The target was a HicA family addiction module toxin from Candidatus Wolfebacteria.

Target sequence: MKKLFVNTKSTSSSELEHIARKCDFRVVQGKKHTKIETTDGVFITTVPRHAKIKREVAKEIVKRMNEHGAGIEYI

Starting binder: GELERVRRRAERLYSRAAARAPRSPRAARHAAEVDFLLGVISDMQAALPGFSEEELQQELGYMRDILDEIEDWLDNN

Computed backbone of the complex, before any changes:
Amino acid sequence: MKKLFVNTKSTSSSELEHIARKCDFRVVQGKKHTKIETTDGVFITTVPRHAKIKREVAKEIVKRMNEHGAGIEYI
Amino acid sequence: GELERVRRRAERLYSRAAARAPRSPRAARHAAEVDFLLGVISDMQAALPGFSEEELQQELGYMRDILDEIEDWLDNN
Repeated sequence: MKKLFVNTKSTSSSELEHIARKCDFRVVQGKKHTKIETTDGVFITTVPRHAKIKREVAKEIVKRMNEHGAGIEYI
Repeated sequence: GELERVRRRAERLYSRAAARAPRSPRAARHAAEVDFLLGVISDMQAALPGFSEEELQQELGYMRDILDEIEDWLDNN
């Protein structure tokens, strides 16, 4: 499995969505926010639609994806 | 403060959704969504005052939008 990295200094919603797709998660666009789910529809996270996602928010998103097997390193 | 008020709101909505989860897959999903938000809130509280007012209001808006949608569903279903 390829190692995936999230930059602690600059994390966008687009970057997290891209990484989720590389992990074979579903990226589901909602009315005001994006959701990340497993391929069989189990909820993982929501993702705020921000150009810059605060480190604390991004870390929780990555943590939840890793709990579902993603293997993402937050640097 | 505002973040603590949002936490209390999230906790109430979690309780409402979890109570219905055994009979409603949609409610179970909403409980999981709120649980995620509670994790985010906990991490933010541990990192205050590292948020500017603008950054805090941006994240509060994101969380409130999600909680509004869940509350609306719970109120109407």

All structures and outcomes described here are computed predictions, and none was tested experimentally.

Design 1 made R29→V + G39→L + E55→D + E69→Y in the starting binder. R29 had paired with target E37 near the like-charged K35, and E55 with target K54; G39 and E69 had only grazed the target. With these mutations, predicted binding deteriorated. L39 rested on target E60, Y69 met target K32 and H33, and D55 kept its salt bridge. Losing the E37 pairing and hydrogen bonds to target R64 and H50 may have outweighed the gains.

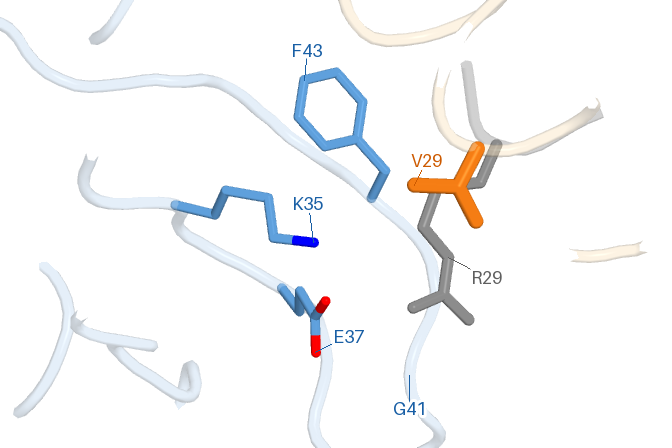
R29→V, with the old side chain in gray, the new one in orange, and target K35, E37, G41 and F43 in blue. Only one of the repeated predictions is pictured each time, with dashes for its possible hydrogen bonds; the discussion ignores those that don't recur across predictions.

Design 2 tried V40→K + F51→Y + Y62→L. V40 had touched target V57 and E60, F51 had touched target K54 and E56, and Y62 had lain along target T46 to P48, hydrogen-bonding to T46. Modeling suggested that the binder lost much of its affinity. No reliable pose emerged, perhaps because lysine put a charge into a packed site and leucine could not replace the tyrosine's hydrogen bonds.

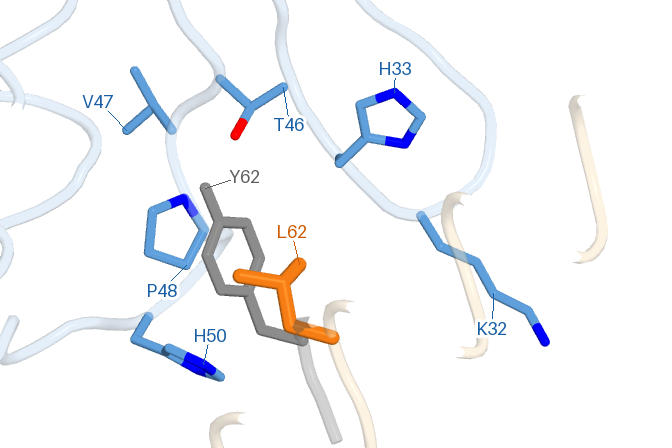
Y62→L near target T46, V47 and P48.

Design 3 carried R29→E + E33→V + V40→Y + E59→S. R29 and E33 had formed salt bridges with target E37 and K35, respectively; V40 and E59 had both contacted target V57. When these mutations were introduced, the predicted complex was far weaker. The binder could not be placed with confidence. Repulsion from target E37 and crowding by the new tyrosine were plausible causes.

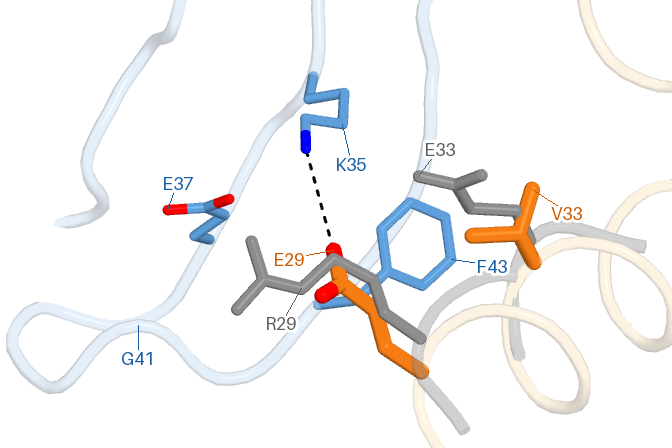
R29→E + E33→V near target K35, E37 and F43.

Design 4 combined R5→Q + R29→N + E59→T. R5, in helix 1, had made no lasting contact, R29 had sat by target K35 and E37, and E59 had hydrogen-bonded to target H50. Predicted binding improved over the start, making this the current lead. N29 hydrogen-bonded to the backbone of target G41 and F43 and nestled against V42 and F43, while T59 only brushed target V57 and Q5 stayed clear. A small neutral amide probably suited this exposed backbone, though its effect was not isolated.

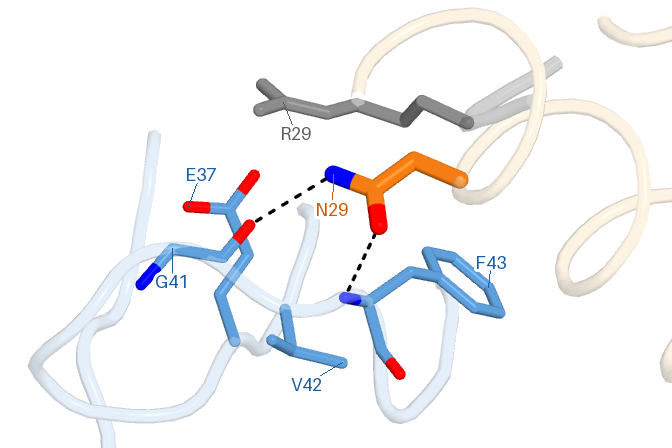
R29→N near target G41, V42 and F43.

Design 5 added E33→R + D35→Y + F36→W + G50→R to that lead. E33 and D35 had paired with target K35 and R64, F36 had filled a site including target T45, I61 and R64, and the G50 backbone had bonded to target K54. Modeling indicated a large loss of affinity. The binder shifted, leaving W36 on target R64 alone, R33 near that same positive residue, and Y35 and R50 without stable partners. Tryptophan may have been too large for the site.

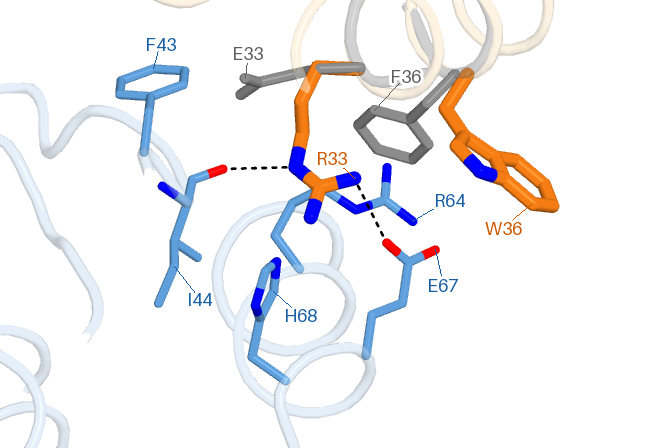
E33→R + F36→W near target I44, R64 and E67, with the old binder overlaid on the new pose.

Design 6 introduced D43→L + F51→Y + E53→D + E55→D. D43 had lain against target E56 and near E60, F51 against target K54 and E56, and E55 had paired with K54; E53 had no steady partner. With these changes, the modeled complex was tighter, and it became the current lead. L43 contacted target E56, Y51 hydrogen-bonded to it from the binder's loop, and D55 kept the salt bridge. Removing an acid from an acidic patch and adding a hydrogen bond could both have helped.

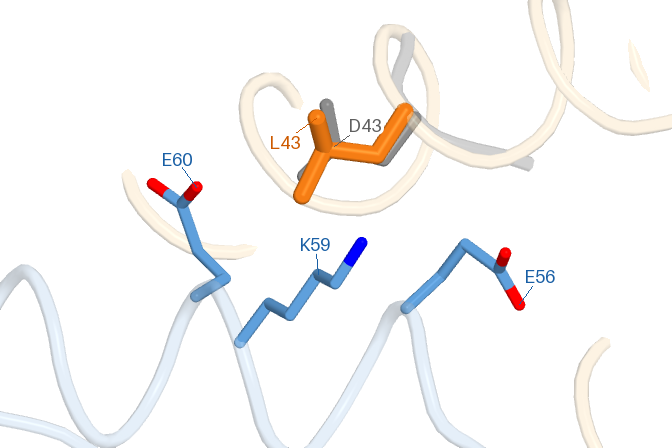
D43→L near target E56, K59 and E60.

Design 7 tested G39→H + A47→K + Y51→H + Q58→D. G39 had skimmed target E60 and R64, A47 and Y51 had engaged target E56, and Q58 had leaned on target H50. Predicted binding deteriorated sharply versus the current lead. H39 gained a hydrogen bond to target E60, but H51 lost the one to E56 and D58 disengaged. Binder D35, F36 and V40 also lost contacts, suggesting that helix 2 sat less well.

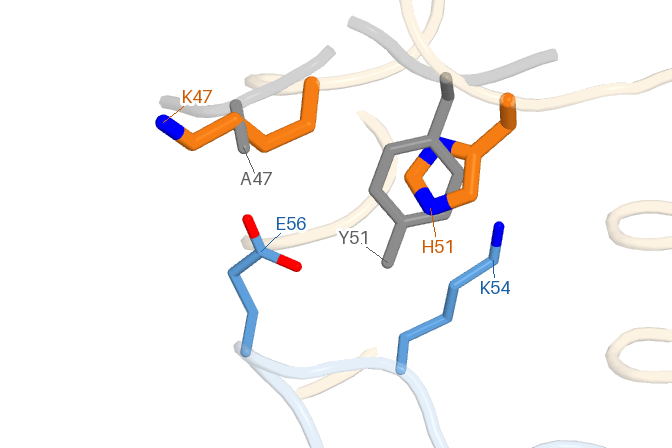
Y51→H + A47→K near target K54 and E56.

Design 8 made G39→N + Y51→Q + Y62→I + D65→L. G39 had offered little contact, Y51 and Y62 had hydrogen-bonded to target E56 and the T46 backbone, and D65 had paired with target K32. Modeling suggested that affinity fell steeply. Those polar links vanished, although N39 bonded to target E60 and I62 reached target H50. The new contacts apparently could not replace those of the tyrosines and aspartate.

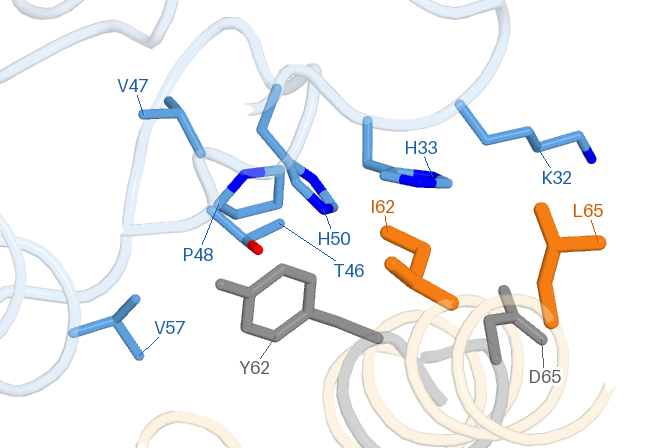
Y62→I + D65→L near target K32, T46, P48 and H50.

Design 9 carried A32→E + F36→M + Y62→I + E69→S. A32 had touched target F43, F36 and Y62 had each spanned the target's strand and helix, and E69 had grazed target H33. With these mutations in place, the computed complex was much weaker. It had no dependable pose, possibly because both bridging aromatic rings were gone.

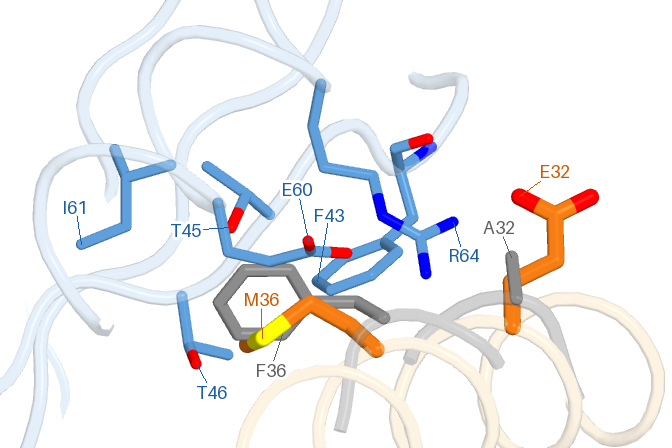
F36→M + A32→E near target F43, T45, I61 and R64.

Design 10 tried E33→Y + D35→S + Q58→D + E69→V. E33 and D35 had held target K35 and R64 through salt bridges, Q58 had touched target H50, and E69 had scarcely reached target H33. Predicted binding fell far below that of the current lead. In a shifted pose, Y33 met target F43, T45 and R64, and V69 met target H33, K35 and F43. S35 had no partner and N29 lost its bond to target G41, so the salt bridges may have helped keep the binder in register.

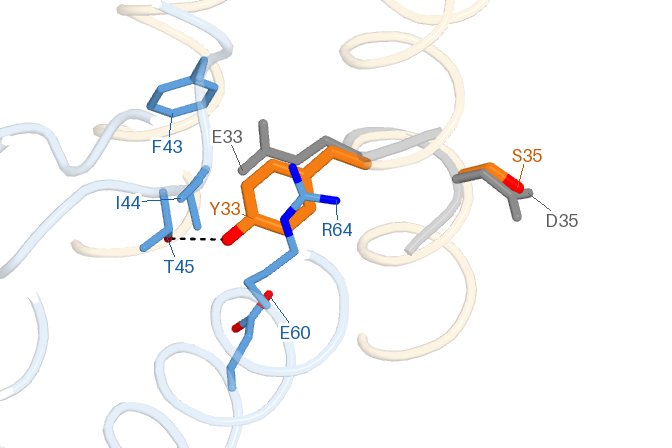
E33→Y + D35→S near target F43, T45 and R64, with the old binder overlaid on the new pose.

Design 11 combined A32→F + L43→F + I66→V + E69→W. A32 had rested on target F43, L43 on target E56, and I66 on target H33 and T46, with E69 at the edge of H33. Modeling pointed to a large drop in affinity. No trustworthy pose was found; three added aromatic side chains may have overcrowded the interface.

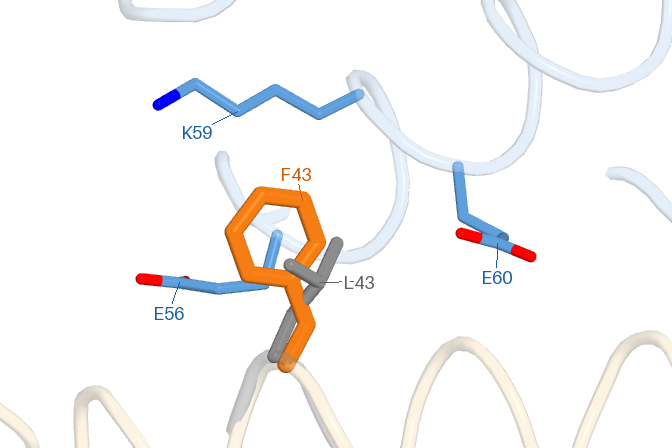
Binder L43→F near target E56, K59 and E60.

Design 12 introduced N29→K + L43→Y + M44→K + Y62→T. N29 and Y62 had hydrogen-bonded to the target backbone, while L43 and M44 had lain against target E56. Once these were replaced, the predicted complex was far weaker. Its geometry was uncertain, plausibly because both backbone anchors had been removed.

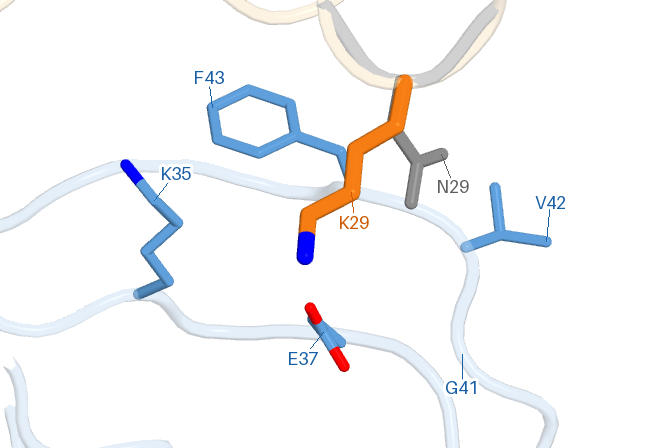
N29→K near target K35, E37, G41 and F43, with the variant overlaid on the earlier pose.

Design 13 tested A32→E + D35→F + D65→N. A32 had contacted target F43, and D35 and D65 had paired with target R64 and K32. Predicted binding deteriorated greatly versus the current lead. E32 formed its own salt bridge to target R64, but F35 made no stable contact and N65 touched target K32 without pairing charges. The placement of the acids therefore seemed to matter.

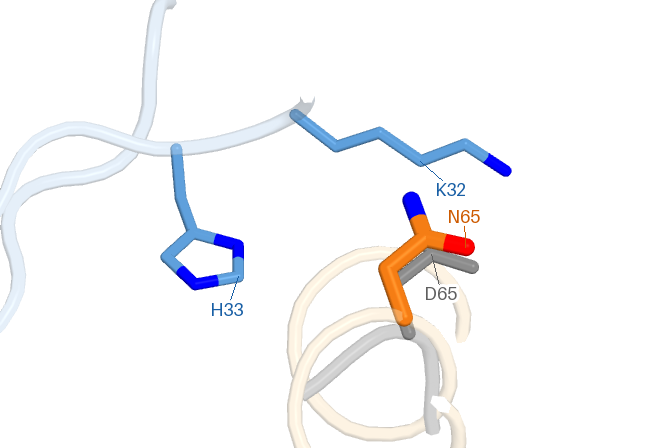
D65→N near target K32 and H33.

Design 14 made E33→P + F36→V + Y51→K + Q58→L. E33 had bonded to target K35 and T46, F36 had occupied the site between target T45 and I61, and Y51 and Q58 had engaged target E56 and H50. Modeling suggested that the binder lost a great deal of affinity. The pose moved, with V36 touching only target R64, P33 on target F43, L58 on target K54 and K51 hardly engaged. Proline may have distorted helix 2, and valine probably underfilled the phenylalanine's site.

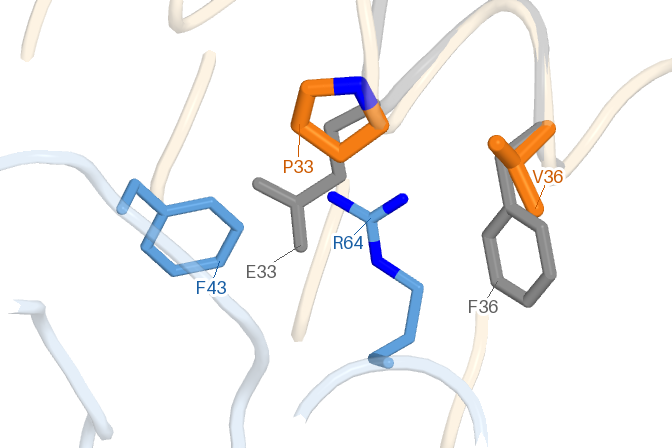
F36→V + E33→P near target F43 and R64, with the old binder overlaid on the new pose.

Design 15 carried E33→M + E54→G + I66→V + I70→V. E33 had engaged target K35, F43 and T46, and I66 had touched target H33 and T46; E54 and I70 had no lasting contacts. When these mutations were introduced, the predicted complex was tighter, and it became the current lead. M33 lay against target K35 and F43, and V66 against target H33. Binder E69 now paired with K35 and bonded to H33, and Y62 regained a hydrogen bond to target T46, though F36 and Y62 gave up some packing. The changes may together have let helix 3 settle more favorably.

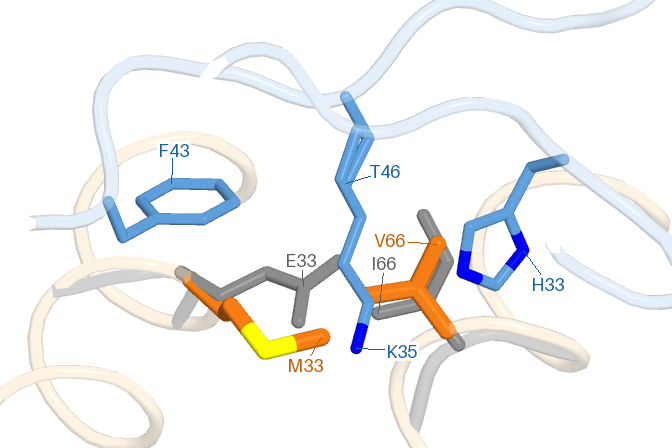
E33→M + I66→V near target H33, K35, F43 and T46.

Design 16 tried F36→V + L43→R + V66→L + E69→Q. F36 had contacted target T45, E60, I61 and R64, L43 had touched target E56, and V66 and E69 had met target H33, with E69 also pairing with K35. Predicted binding was much poorer than in the current lead. R43 gained a salt bridge to target E60 and L66 reached target T46, but V36 missed target E60 and I61, Q69 lost the charge pair, and N29 lost its backbone bonds. Removing the ring likely contributed.

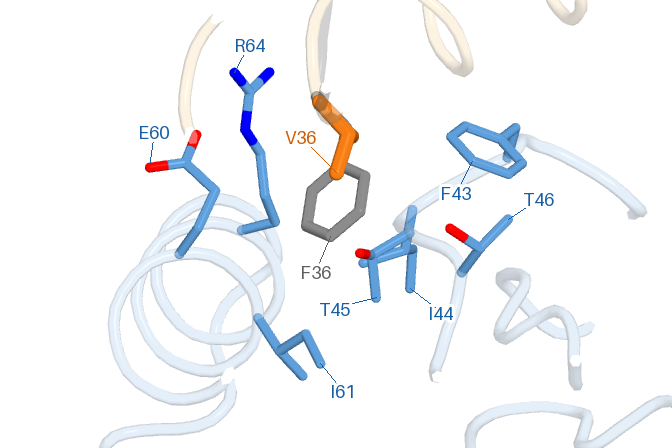
F36→V near target T45, E60, I61 and R64.

Design 17 combined M33→E + L43→Y + V66→I. M33 had rested on target K35 and F43, L43 on target E56, and V66 on target H33. Modeling suggested that the binder lost affinity. E33 and I66 recovered their earlier contacts and Y43 spread over target E56, K59 and E60, while Y62 lost its bond to the target T46 side chain. That loss may have mattered, but the contacts did not clearly explain the result.

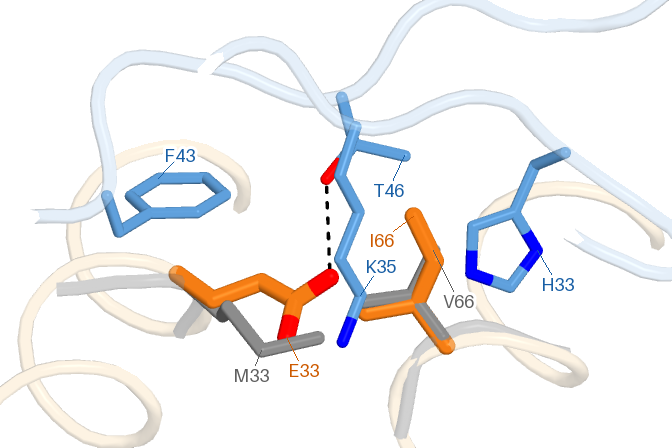
M33→E + V66→I near target H33, K35, F43 and T46.

Design 18 introduced D35→M + L43→M + M44→Q + A47→R. D35 had held target R64, and the other three had clustered around target E56. With these substitutions, the modeled complex was far weaker. M43 stayed on target E56, but M35 and Q44 made only glancing contact, R47 had no steady partner, and Y51 lost its hydrogen bond. The missing salt bridge and looser packing around E56 were the likely causes.

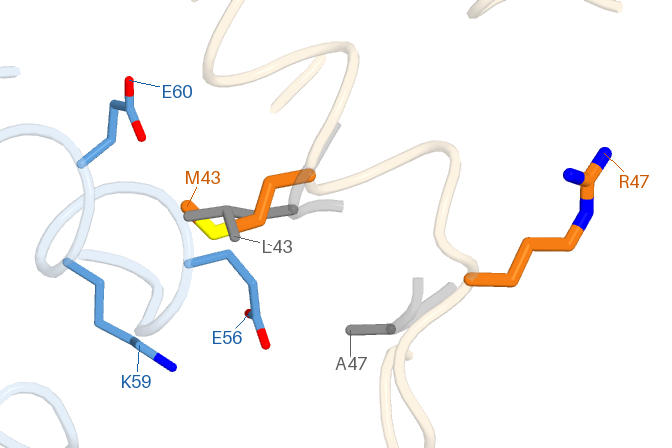
L43→M + A47→R near target E56, K59 and E60.

Design 15 was the best overall and was predicted to bind far better than the start. It carried R5→Q + R29→N + E33→M + D43→L + F51→Y + E53→D + E54→G + E55→D + E59→T + I66→V + I70→V.

Final binder: GELEQVRRRAERLYSRAAARAPRSPRAANHAAMVDFLLGVISLMQAALPGYSDGDLQQTLGYMRDVLDEVEDWLDNN

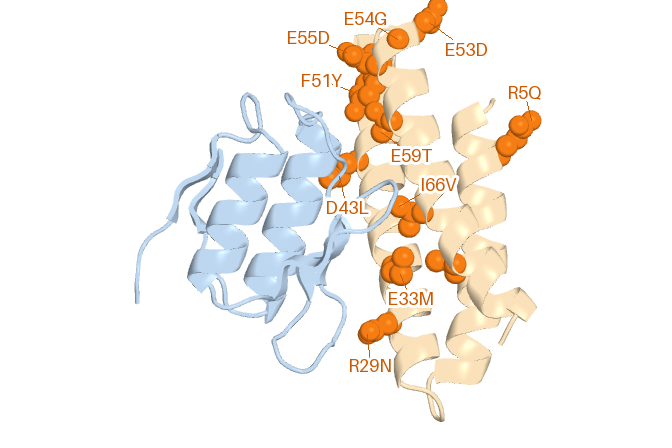
The final complex, with the target in pale blue, the binder in pale orange and side chains that differ from the start as orange spheres.

Because mutations always came in groups, the preferences at single positions remained inferences. The predictions favored an aromatic core, with binder F36 between the target's strand and helix, a compact V40 beside it, and Y62 hydrogen-bonded to target T46. Near target F43, they favored a backbone-binding amide at binder position 29, a small A32 and a flexible, nonpolar M33. Around target E56, they favored uncharged L43, M44 and A47 with a hydrogen-bonding Y51, and at target H33 a modestly sized V66. Binder acids at 35, 55, 65 and 69 matched target R64, K54, K32 and K35, respectively. The predictions disfavored designs that replaced F36, Y62 or D35, enlarged binder positions 32, 39 or 40, or placed positive side chains at 43, 44, 47 or 51, even though these faced an acidic part of the target.